# Antibody edits against an anti-anti-sigma factor

The target is an anti-anti-sigma factor from Pseudomonadaceae.

Target sequence: MFRLDHDSSAQPARMAIVGNLTIYEVRDAHAALLALLEAEERVPAWHLDLAAVEEIDSAGAQLLLALHKHLQQRGVQFAVHGHAAAAEELFELLHLHALLPGERQVPA

Starting antibody Fv: VH: EVQLVESGGGLVQPGGSLRLSCAASGFTFSGYDMSWVRQAPGKGLEWVSLIWSGGITYYADSVKGRFIISRDNSKNTLYLQMNSLRAEDTAVYYCARDGYWFAMGVWGQGTTVTVSS VL: DIQLTQSPSFLSASVGDRVTITCRASQGISKSLAWYQQKPGKAPKLLIYGADRLQSGVPSRFSGSGSGTEFKLTISSLQPEDFATYYCQQSKDASSLTFGQGTRLEIK

The predicted pose of the binder on its target:
Amino acid sequence: MFRLDHDSSAQPARMAIVGNLTIYEVRDAHAALLALLEAEERVPAWHLDLAAVEEIDSAGAQLLLALHKHLQQRGVQFAVHGHAAAAEELFELLHLHALLPGERQVPA
Amino acid sequence: EVQLVESGGGLVQPGGSLRLSCAASGFTFSGYDMSWVRQAPGKGLEWVSLIWSGGITYYADSVKGRFIISRDNSKNTLYLQMNSLRAEDTAVYYCARDGYWFAMGVWGQGTTVTVSS
Amino acid sequence: DIQLTQSPSFLSASVGDRVTITCRASQGISKSLAWYQQKPGKAPKLLIYGADRLQSGVPSRFSGSGSGTEFKLTISSLQPEDFATYYCQQSKDASSLTFGQGTRLEIK
Repeated sequence: MFRLDHDSSAQPARMAIVGNLTIYEVRDAHAALLALLEAEERVPAWHLDLAAVEEIDSAGAQLLLALHKHLQQRGVQFAVHGHAAAAEELFELLHLHALLPGERQVPA
Repeated sequence: EVQLVESGGGLVQPGGSLRLSCAASGFTFSGYDMSWVRQAPGKGLEWVSLIWSGGITYYADSVKGRFIISRDNSKNTLYLQMNSLRAEDTAVYYCARDGYWFAMGVWGQGTTVTVSS
Repeated sequence: DIQLTQSPSFLSASVGDRVTITCRASQGISKSLAWYQQKPGKAPKLLIYGADRLQSGVPSRFSGSGSGTEFKLTISSLQPEDFATYYCQQSKDASSLTFGQGTRLEIK
């Protein structure tokens, strides 16, 4: 159960993940994200909302990390917010500090 | 519980400066975009400024060049530095947490700024 | 700037009435619209985001509809606590967020 909401004509361009982002969804999610980014090559900033994510696992978190690295390599600003405490805890546990907005402080 | 508390309002002369603070608690502050919204006495809401979690800032034309939004994630605090204040800046100033598509889901109680000679 | 015009500016209604408030945008904003309720001396409260999505904790008698340039907030059966001022807000252009002028809803 996965849906990608987006509006590339907004300022900034925006996307939201709705439903589950787990090992069962990551293939479909990866395809949807690639299609969006290929269609919208000139977008200077993406805003990702995770508030409607019901379930996320390490496969989902790694996909989001890959997305962030891809946009960062292209100089595209990327903001991630609105996630449940469980998603935040997963990002911290897996040392995915790039998905935590603002300046990073690496835990010990 | 998610909470935003503004402070730093007061009476100031035209041309003066004031710094507003918004203390955040109950959520991961660094993960959210934040806005300032003001409301002049008896008037409607006016968006003032927005700062992304990643530091990108935007300003309403009416305050551009005079106001500076900033954040200190280590202190869970949003700021608004207001310079060259004018009578029309008189308002209650709210901080707000932006959510899905910059809808403002959490608001503080507001702090009052009065610009008068 | 994207201007939002609400109609009516003032509305008198009785408890139990169905109430509709309209927000018109000066250009297309897709579904980048939110609705807020504000009572005197209080901060605004988010009711609807994404034009038609109900914020958590908001009574189901509130609903939003519309896309593009015309949007509506509907209260299906007005309650005493619903007497307030209502604002729409666009986020199509996050560099210049704007609110409508407000609609004051009073008891008849």

All structures and binding effects here are computed estimates, and only experiments could confirm them.

## The second heavy-chain loop and both third loops

Step 1 changes heavy-chain G to L at position 54, heavy-chain G to R at position 99 and light-chain S to R at position 91 (numbering is sequential along each chain). G54 grazes target G102, G99 brushes target D49 and H81, and S91 has a backbone hydrogen bond to target R14. Predicted affinity decreases sharply against the starting design, which remains the reference. The variant has no reliable placement, possibly because large side chains crowd spaces suited to small ones.

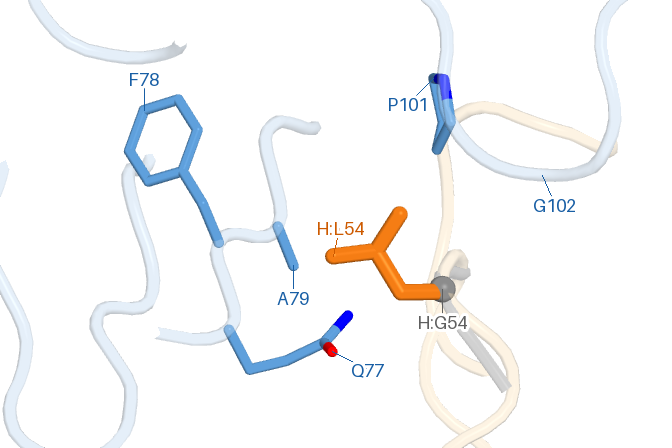
Heavy-chain G to L at position 54 near target A79, P101 and G102, with the old side chain gray, the new one orange and target residues blue. In every panel, a dashed line is a polar contact in that particular model; the description keeps to bonds found in a majority of the models.

Step 2 makes two heavy-chain edits, S to G at position 53 and D to Y at position 98. S53 rests against target P101, while D98 has no lasting contact. Predicted affinity increases, and both edits enter the reference. G53 only skims P101 and Y98 stays out of steady contact, but heavy-chain F102 now meets target R14, and light-chain D93 meets target Q11. The benefit may be indirect, through the way the loops settle.

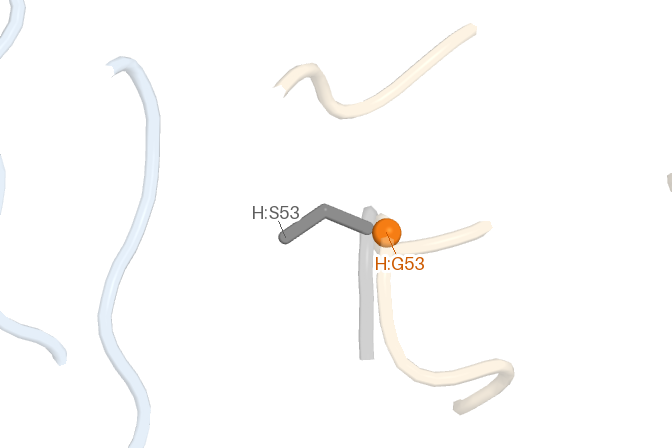
Heavy-chain S to G at position 53, with no target residue near enough to draw.

Step 3 changes W to Y at position 52 and F to L at position 102, both heavy-chain. W52 lies against target P12, H47 and A79, and F102 against target R14 and H47. The pair is predicted to destabilize the complex greatly and is dropped. No dependable pose emerges. Shrinking both side chains probably leaves the surface around H47 poorly covered.

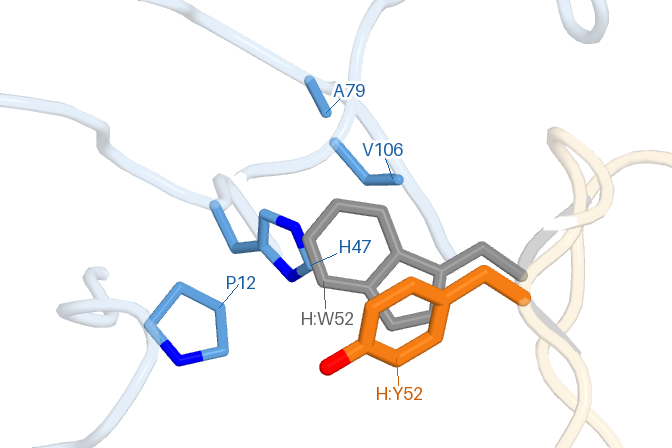
Heavy-chain W to Y at position 52, beside target P12, H47 and A79.

Step 4 changes light-chain D to Q at position 93, where the aspartate leans on target Q11. The variant is far inferior by the score, so D93 stays. Its placement is uncertain, and that modest contact hardly explains such a loss. The short, charged side chain may help shape the loop.

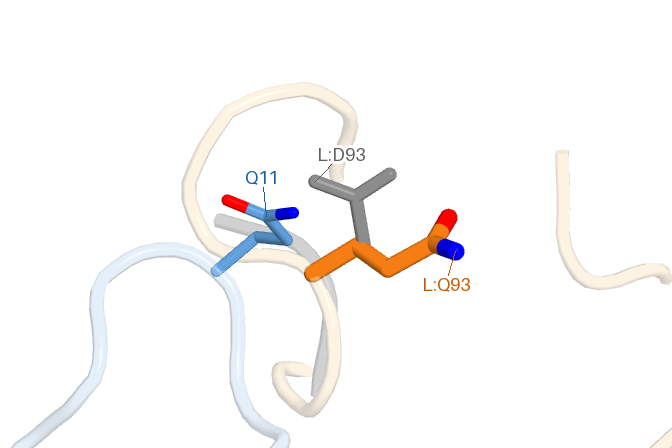
Light-chain D to Q at position 93, next to target Q11.

Step 5 combines heavy-chain Y to L at position 100 with light-chain S to T at position 91 and A to I at position 94. Y100 hydrogen-bonds to target D5 and covers target A16 and A52. S91 and A94 make backbone hydrogen bonds to target R14 and Q11, respectively. Predicted affinity decreases steeply, and the reference holds. No convincing pose is found. Leucine cannot supply the hydroxyl for D5, and the branched light-chain residues might strain their backbone.

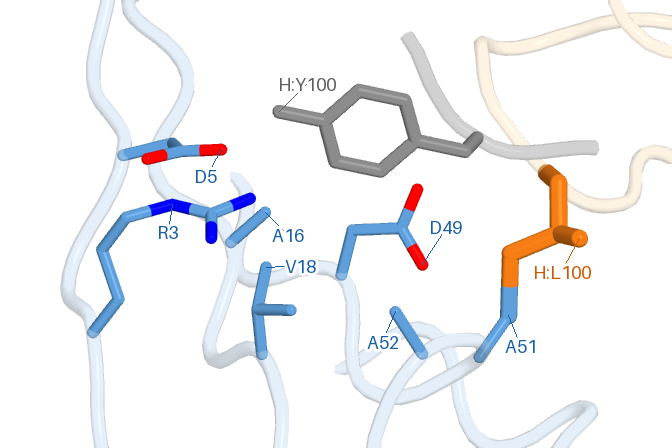
Heavy-chain Y to L at position 100, among target D5, A16 and A52.

Step 6 changes heavy-chain Y to N at position 98, a residue with no persistent target contact. The edit is predicted to destabilize the complex and is not kept. Asparagine makes no steady contact either, so contacts leave the result unexplained. The ring may support the loop from within the antibody.

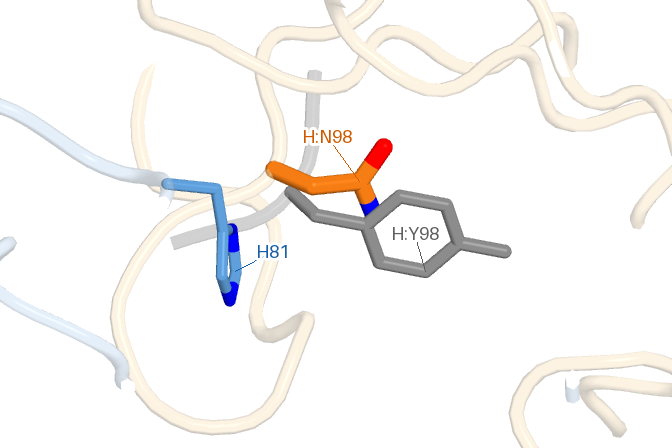
Heavy-chain Y to N at position 98, near target H81.

## The first heavy-chain loop and both third loops

Step 7 changes heavy-chain S to K at position 30, where serine sits against target P101. Predicted affinity increases, and K30 joins the reference. The lysine lies along target E88 and forms a salt bridge with it, suggesting that a long, positive side chain suits this acidic helix. Heavy-chain S70, R71 and N73 also gain contacts with target P107, Q105 and G102, respectively, which may contribute.

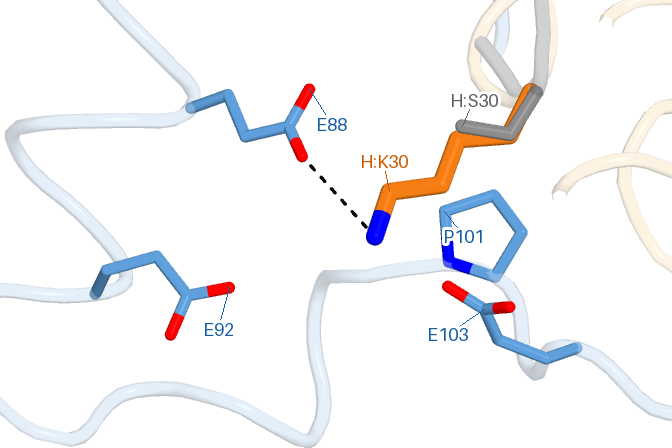
Heavy-chain S to K at position 30, with target E88, E92, P101 and E103.

Step 8 changes heavy-chain Y to K at position 100, replacing the ring that bonds to target D5 and rests on target A16 and A52. By the score this is far inferior, and tyrosine is retained. The antibody cannot be placed with confidence. Although lysine could in principle pair with D5, the site appears to prefer a flat ring over the alanines together with a polar tip.

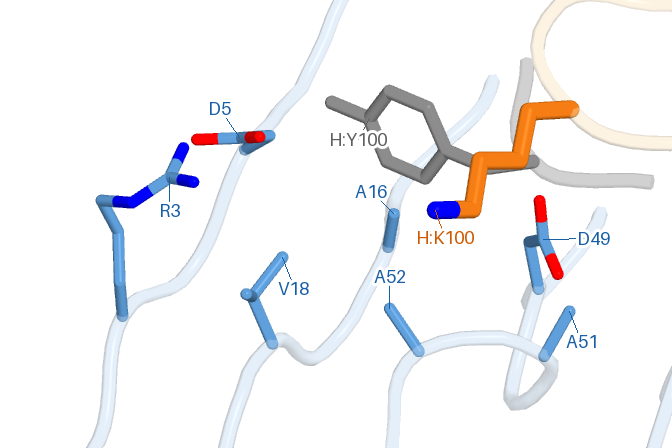
Heavy-chain Y to K at position 100, with target R3, D5, A16 and A52.

Step 9 makes three heavy-chain edits: T to K at position 28, G to Y at position 99 and F to S at position 102. T28 hydrogen-bonds to the backbone of target A85, G99 lightly touches target D49, A51 and H81, and F102 nestles against target P12, R14 and H47. The set is predicted to destabilize the complex strongly and is discarded. K28 meets target E88 and salt-bridges to target E92, and Y99 presses on A51, but S102 merely grazes D49. Heavy-chain G31 and D33 lose hydrogen bonds to target G82 and H47. A new salt bridge apparently cannot repay these losses.

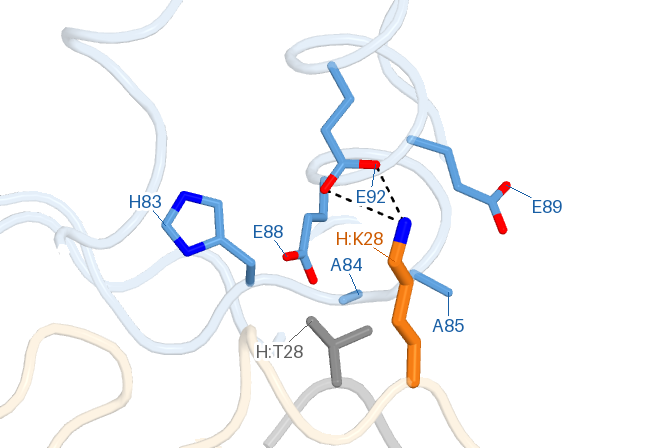
Heavy-chain T to K at position 28, alongside target A85, E88 and E92.

Step 10 changes heavy-chain Y to L at position 98, which in this reference just reaches target H81. Predicted affinity decreases, so Y98 remains. Leucine has no steady contact, and heavy-chain D33 and light-chain K92 lose backbone hydrogen bonds, although light-chain R53 and S91 gain polar contacts. Since polar asparagine and hydrophobic leucine both fall short, the size or shape of the ring probably matters.

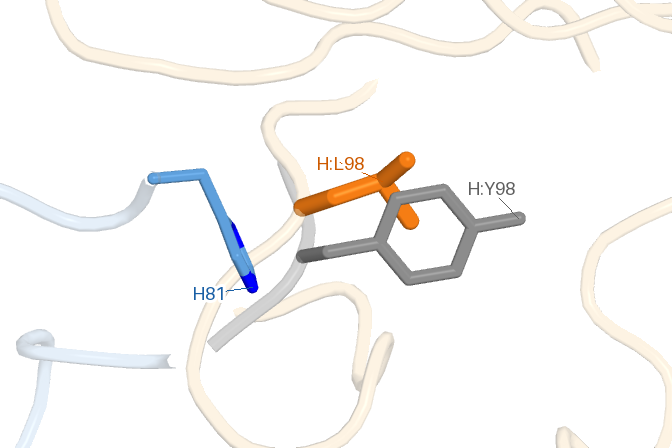
Heavy-chain Y to L at position 98, near target H81.

Step 11 pairs heavy-chain G to A at position 99 with heavy-chain F to I at position 102. The glycine skims target D49, A51 and H81, while the phenylalanine fits against target P12, R14 and H47. The result is much inferior by the score, and neither edit survives. A99 and I102 make only glancing contacts, and heavy-chain D33 loses its hydrogen bonds to both histidines. Hydrophobicity alone may not replace the ring, though the added methyl at 99 could also interfere.

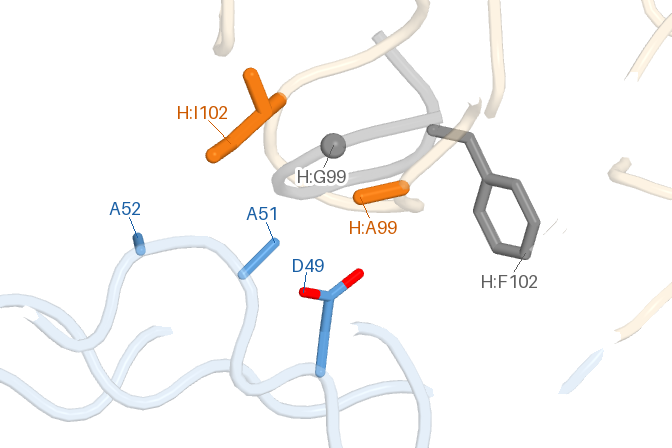
Heavy-chain F to I at position 102 and G to A at position 99, with target D49, A51 and A52.

Step 12 changes heavy-chain D to H at position 33 and light-chain D to N at position 93. D33 hydrogen-bonds to target H47 and has a backbone bond to target H81, while D93 touches target Q11. Predicted affinity decreases greatly, leaving the reference unchanged. The pose is unresolved. Each edit removes a negative charge, and a bulky histidine may fit poorly beside the target's own histidines.

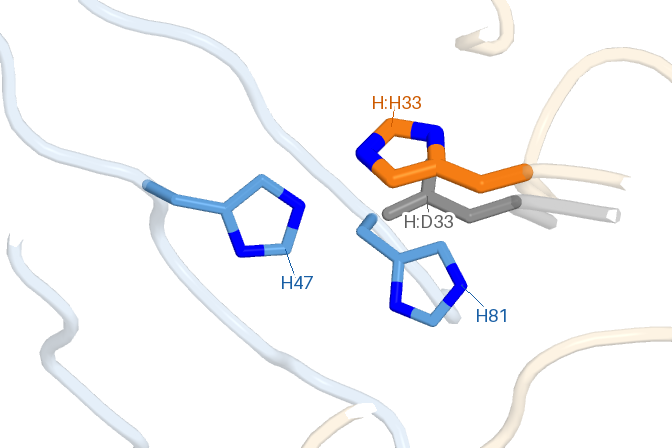
Heavy-chain D to H at position 33, beside target H47 and H81.

Step 13 makes heavy-chain edits T to I at position 28, G to S at position 31 and Y to I at position 100. T28 and G31 bond to the backbones of target A85 and G82, and Y100 engages target D5, A16 and A52. Together the edits are predicted to destabilize the complex severely, and none is kept. I28 lies against target A84, A85 and E88, and S31 keeps its bond while adding contact with target H83. I100 meets A16 and target D49 but cannot bond to D5, a plausible cost given the other replacements of Y100.

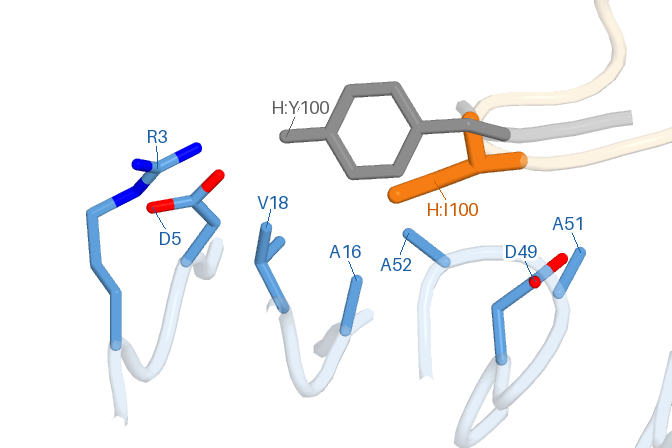
Heavy-chain Y to I at position 100, among target D5, A16 and D49.

## The interface rim and the histidine patch

Step 14 changes heavy-chain G to S at position 53, heavy-chain G to E at position 55 and light-chain S to V at position 95. G53 brushes target P101 and Q105, G55 has a backbone hydrogen bond to Q105, and S95 grazes target Q11. The variant is superior by the score and becomes the reference. The restored S53 hydrogen-bonds to the backbone of target V80, V95 settles against Q11, and E55 has no lasting contact. The contacts gained by heavy-chain S70, R71 and N73 in step 7 disappear. A closer fit at V80 and Q11 may outweigh them, though no single edit can be credited.

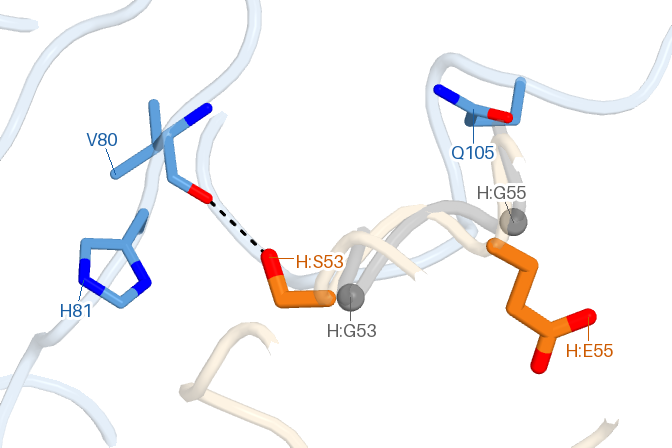
Heavy-chain G to S at position 53 and G to E at position 55, with target V80, H81 and Q105.

Step 15 combines heavy-chain G to Y at position 31, heavy-chain F to D at position 102 and light-chain K to R at position 92. G31 bonds to target G82, and F102 covers target P12, R14 and H47. K92 salt-bridges to target D7, lies along target S9 and A10, and hydrogen-bonds to target S9, Q11 and R14. Predicted affinity decreases sharply, and the reference stands. No trustworthy pose results. Losing the F102 ring is a likely cause, but the larger residues at 31 and 92 could also disturb backbone pairing.

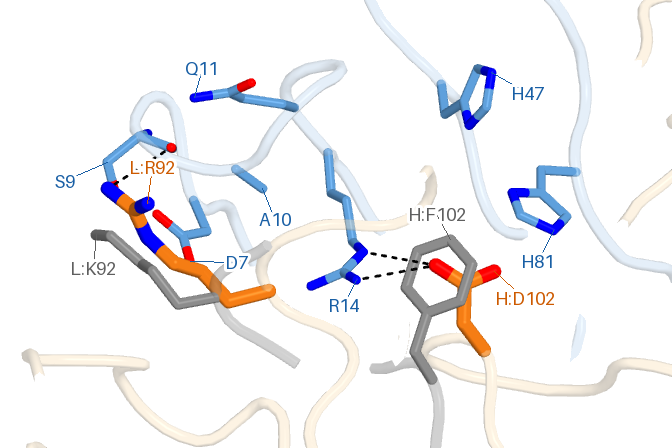
Light-chain K to R at position 92 and heavy-chain F to D at position 102, with target D7, S9, Q11, R14 and H47.

Step 16 changes D to S at position 33 and I to L at position 56, both heavy-chain. D33 hydrogen-bonds to target H47 and H81, whereas I56 has no steady target partner. The edits are predicted to destabilize the complex greatly and are set aside. The binding mode is uncertain. Suspicion falls mainly on position 33, since a short, neutral serine is unlikely to hold both histidines.

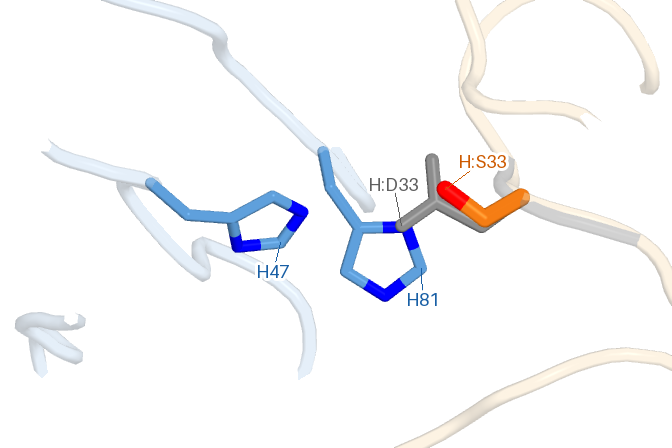
Heavy-chain D to S at position 33, beside target H47 and H81.

Step 17 changes heavy-chain K to G at position 30, heavy-chain I to L at position 56 and light-chain V to K at position 95. K30 pairs with target E88, I56 has no regular contact, and V95 rests on target Q11. This variant is far inferior by the score and is dropped. G30 and L56 make no lasting contact, and K95 only skims target Q11, P107 and A108. The antibody shifts, losing contacts with target G82 and H47, perhaps because its hold weakens at both edges.

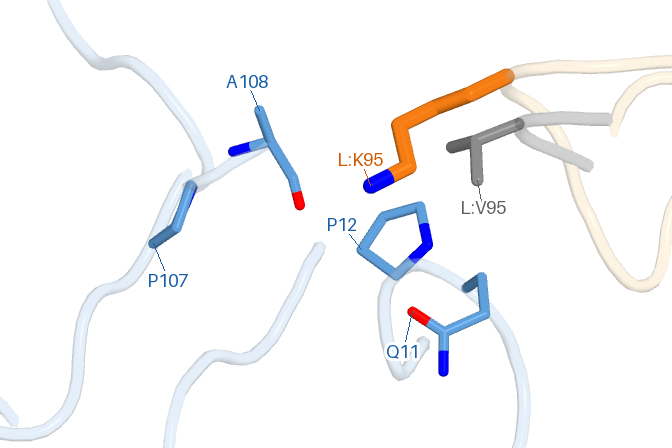
Light-chain V to K at position 95, near target Q11, P12, P107 and A108.

Step 18 changes heavy-chain F to T at position 102, where the ring contacts target P12, R14 and H47. Predicted affinity decreases steeply, so F102 is kept. The variant lacks a reliable pose. This lone edit ties the loss to position 102, and the combinations containing L, S, I or D there are consistent with a need for a broad aromatic surface.

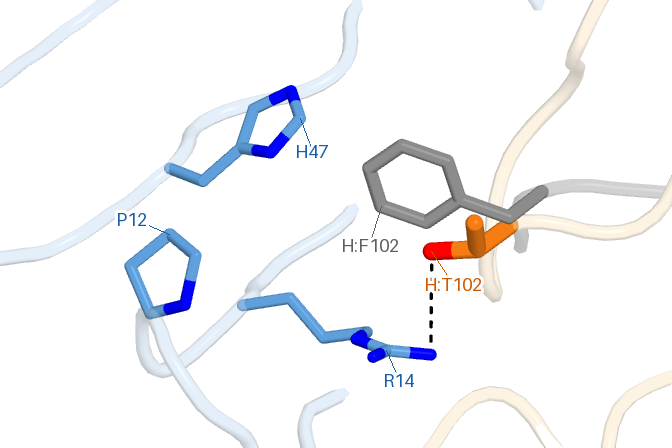
Heavy-chain F to T at position 102, with target P12, R14 and H47.

## The whole interface

The best design is the reference from step 14, far superior to the start by the score and with a confidently predicted interface. It differs from the start by heavy-chain K30, E55 and Y98 and light-chain V95.

Final sequence: VH: EVQLVESGGGLVQPGGSLRLSCAASGFTFKGYDMSWVRQAPGKGLEWVSLIWSGEITYYADSVKGRFIISRDNSKNTLYLQMNSLRAEDTAVYYCARYGYWFAMGVWGQGTTVTVSS VL: DIQLTQSPSFLSASVGDRVTITCRASQGISKSLAWYQQKPGKAPKLLIYGADRLQSGVPSRFSGSGSGTEFKLTISSLQPEDFATYYCQQSKDAVSLTFGQGTRLEIK

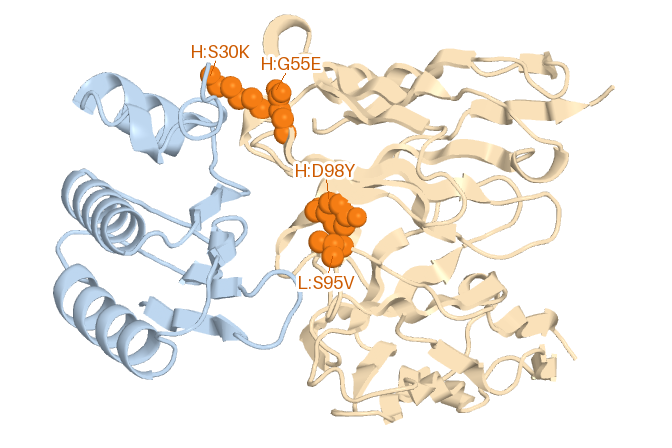
The final complex, with the target pale blue, the antibody pale orange and side chains that differ from the start as orange spheres.

The predictions favor an aromatic heavy-chain center laid across the target's strands. Single edits support F102 against target P12, R14 and H47, and Y100 against target D5, A16 and A52. Tyrosine is also preferred to N or L at heavy-chain 98, despite little contact. Heavy-chain W52 and W101 make broad modelled contacts, though neither is tested alone.

Around this center, the favored design places heavy-chain D33 at target H47 and H81, and a long, positive heavy-chain K30 at target E88. Small heavy-chain residues T28, G31 and S53 bond to the target backbone. Light-chain K92 pairs with target D7, light-chain S91 and A94 supply backbone bonds, and light-chain D93 and V95 sit against target Q11.

The predictions argue against removing the central rings, replacing light-chain D93 even with a similar amide, or trading central hydrogen bonds for extra contacts at the rim. They also disfavor enlarging heavy-chain G99 or replacing heavy-chain D33, although that evidence comes only from combined edits.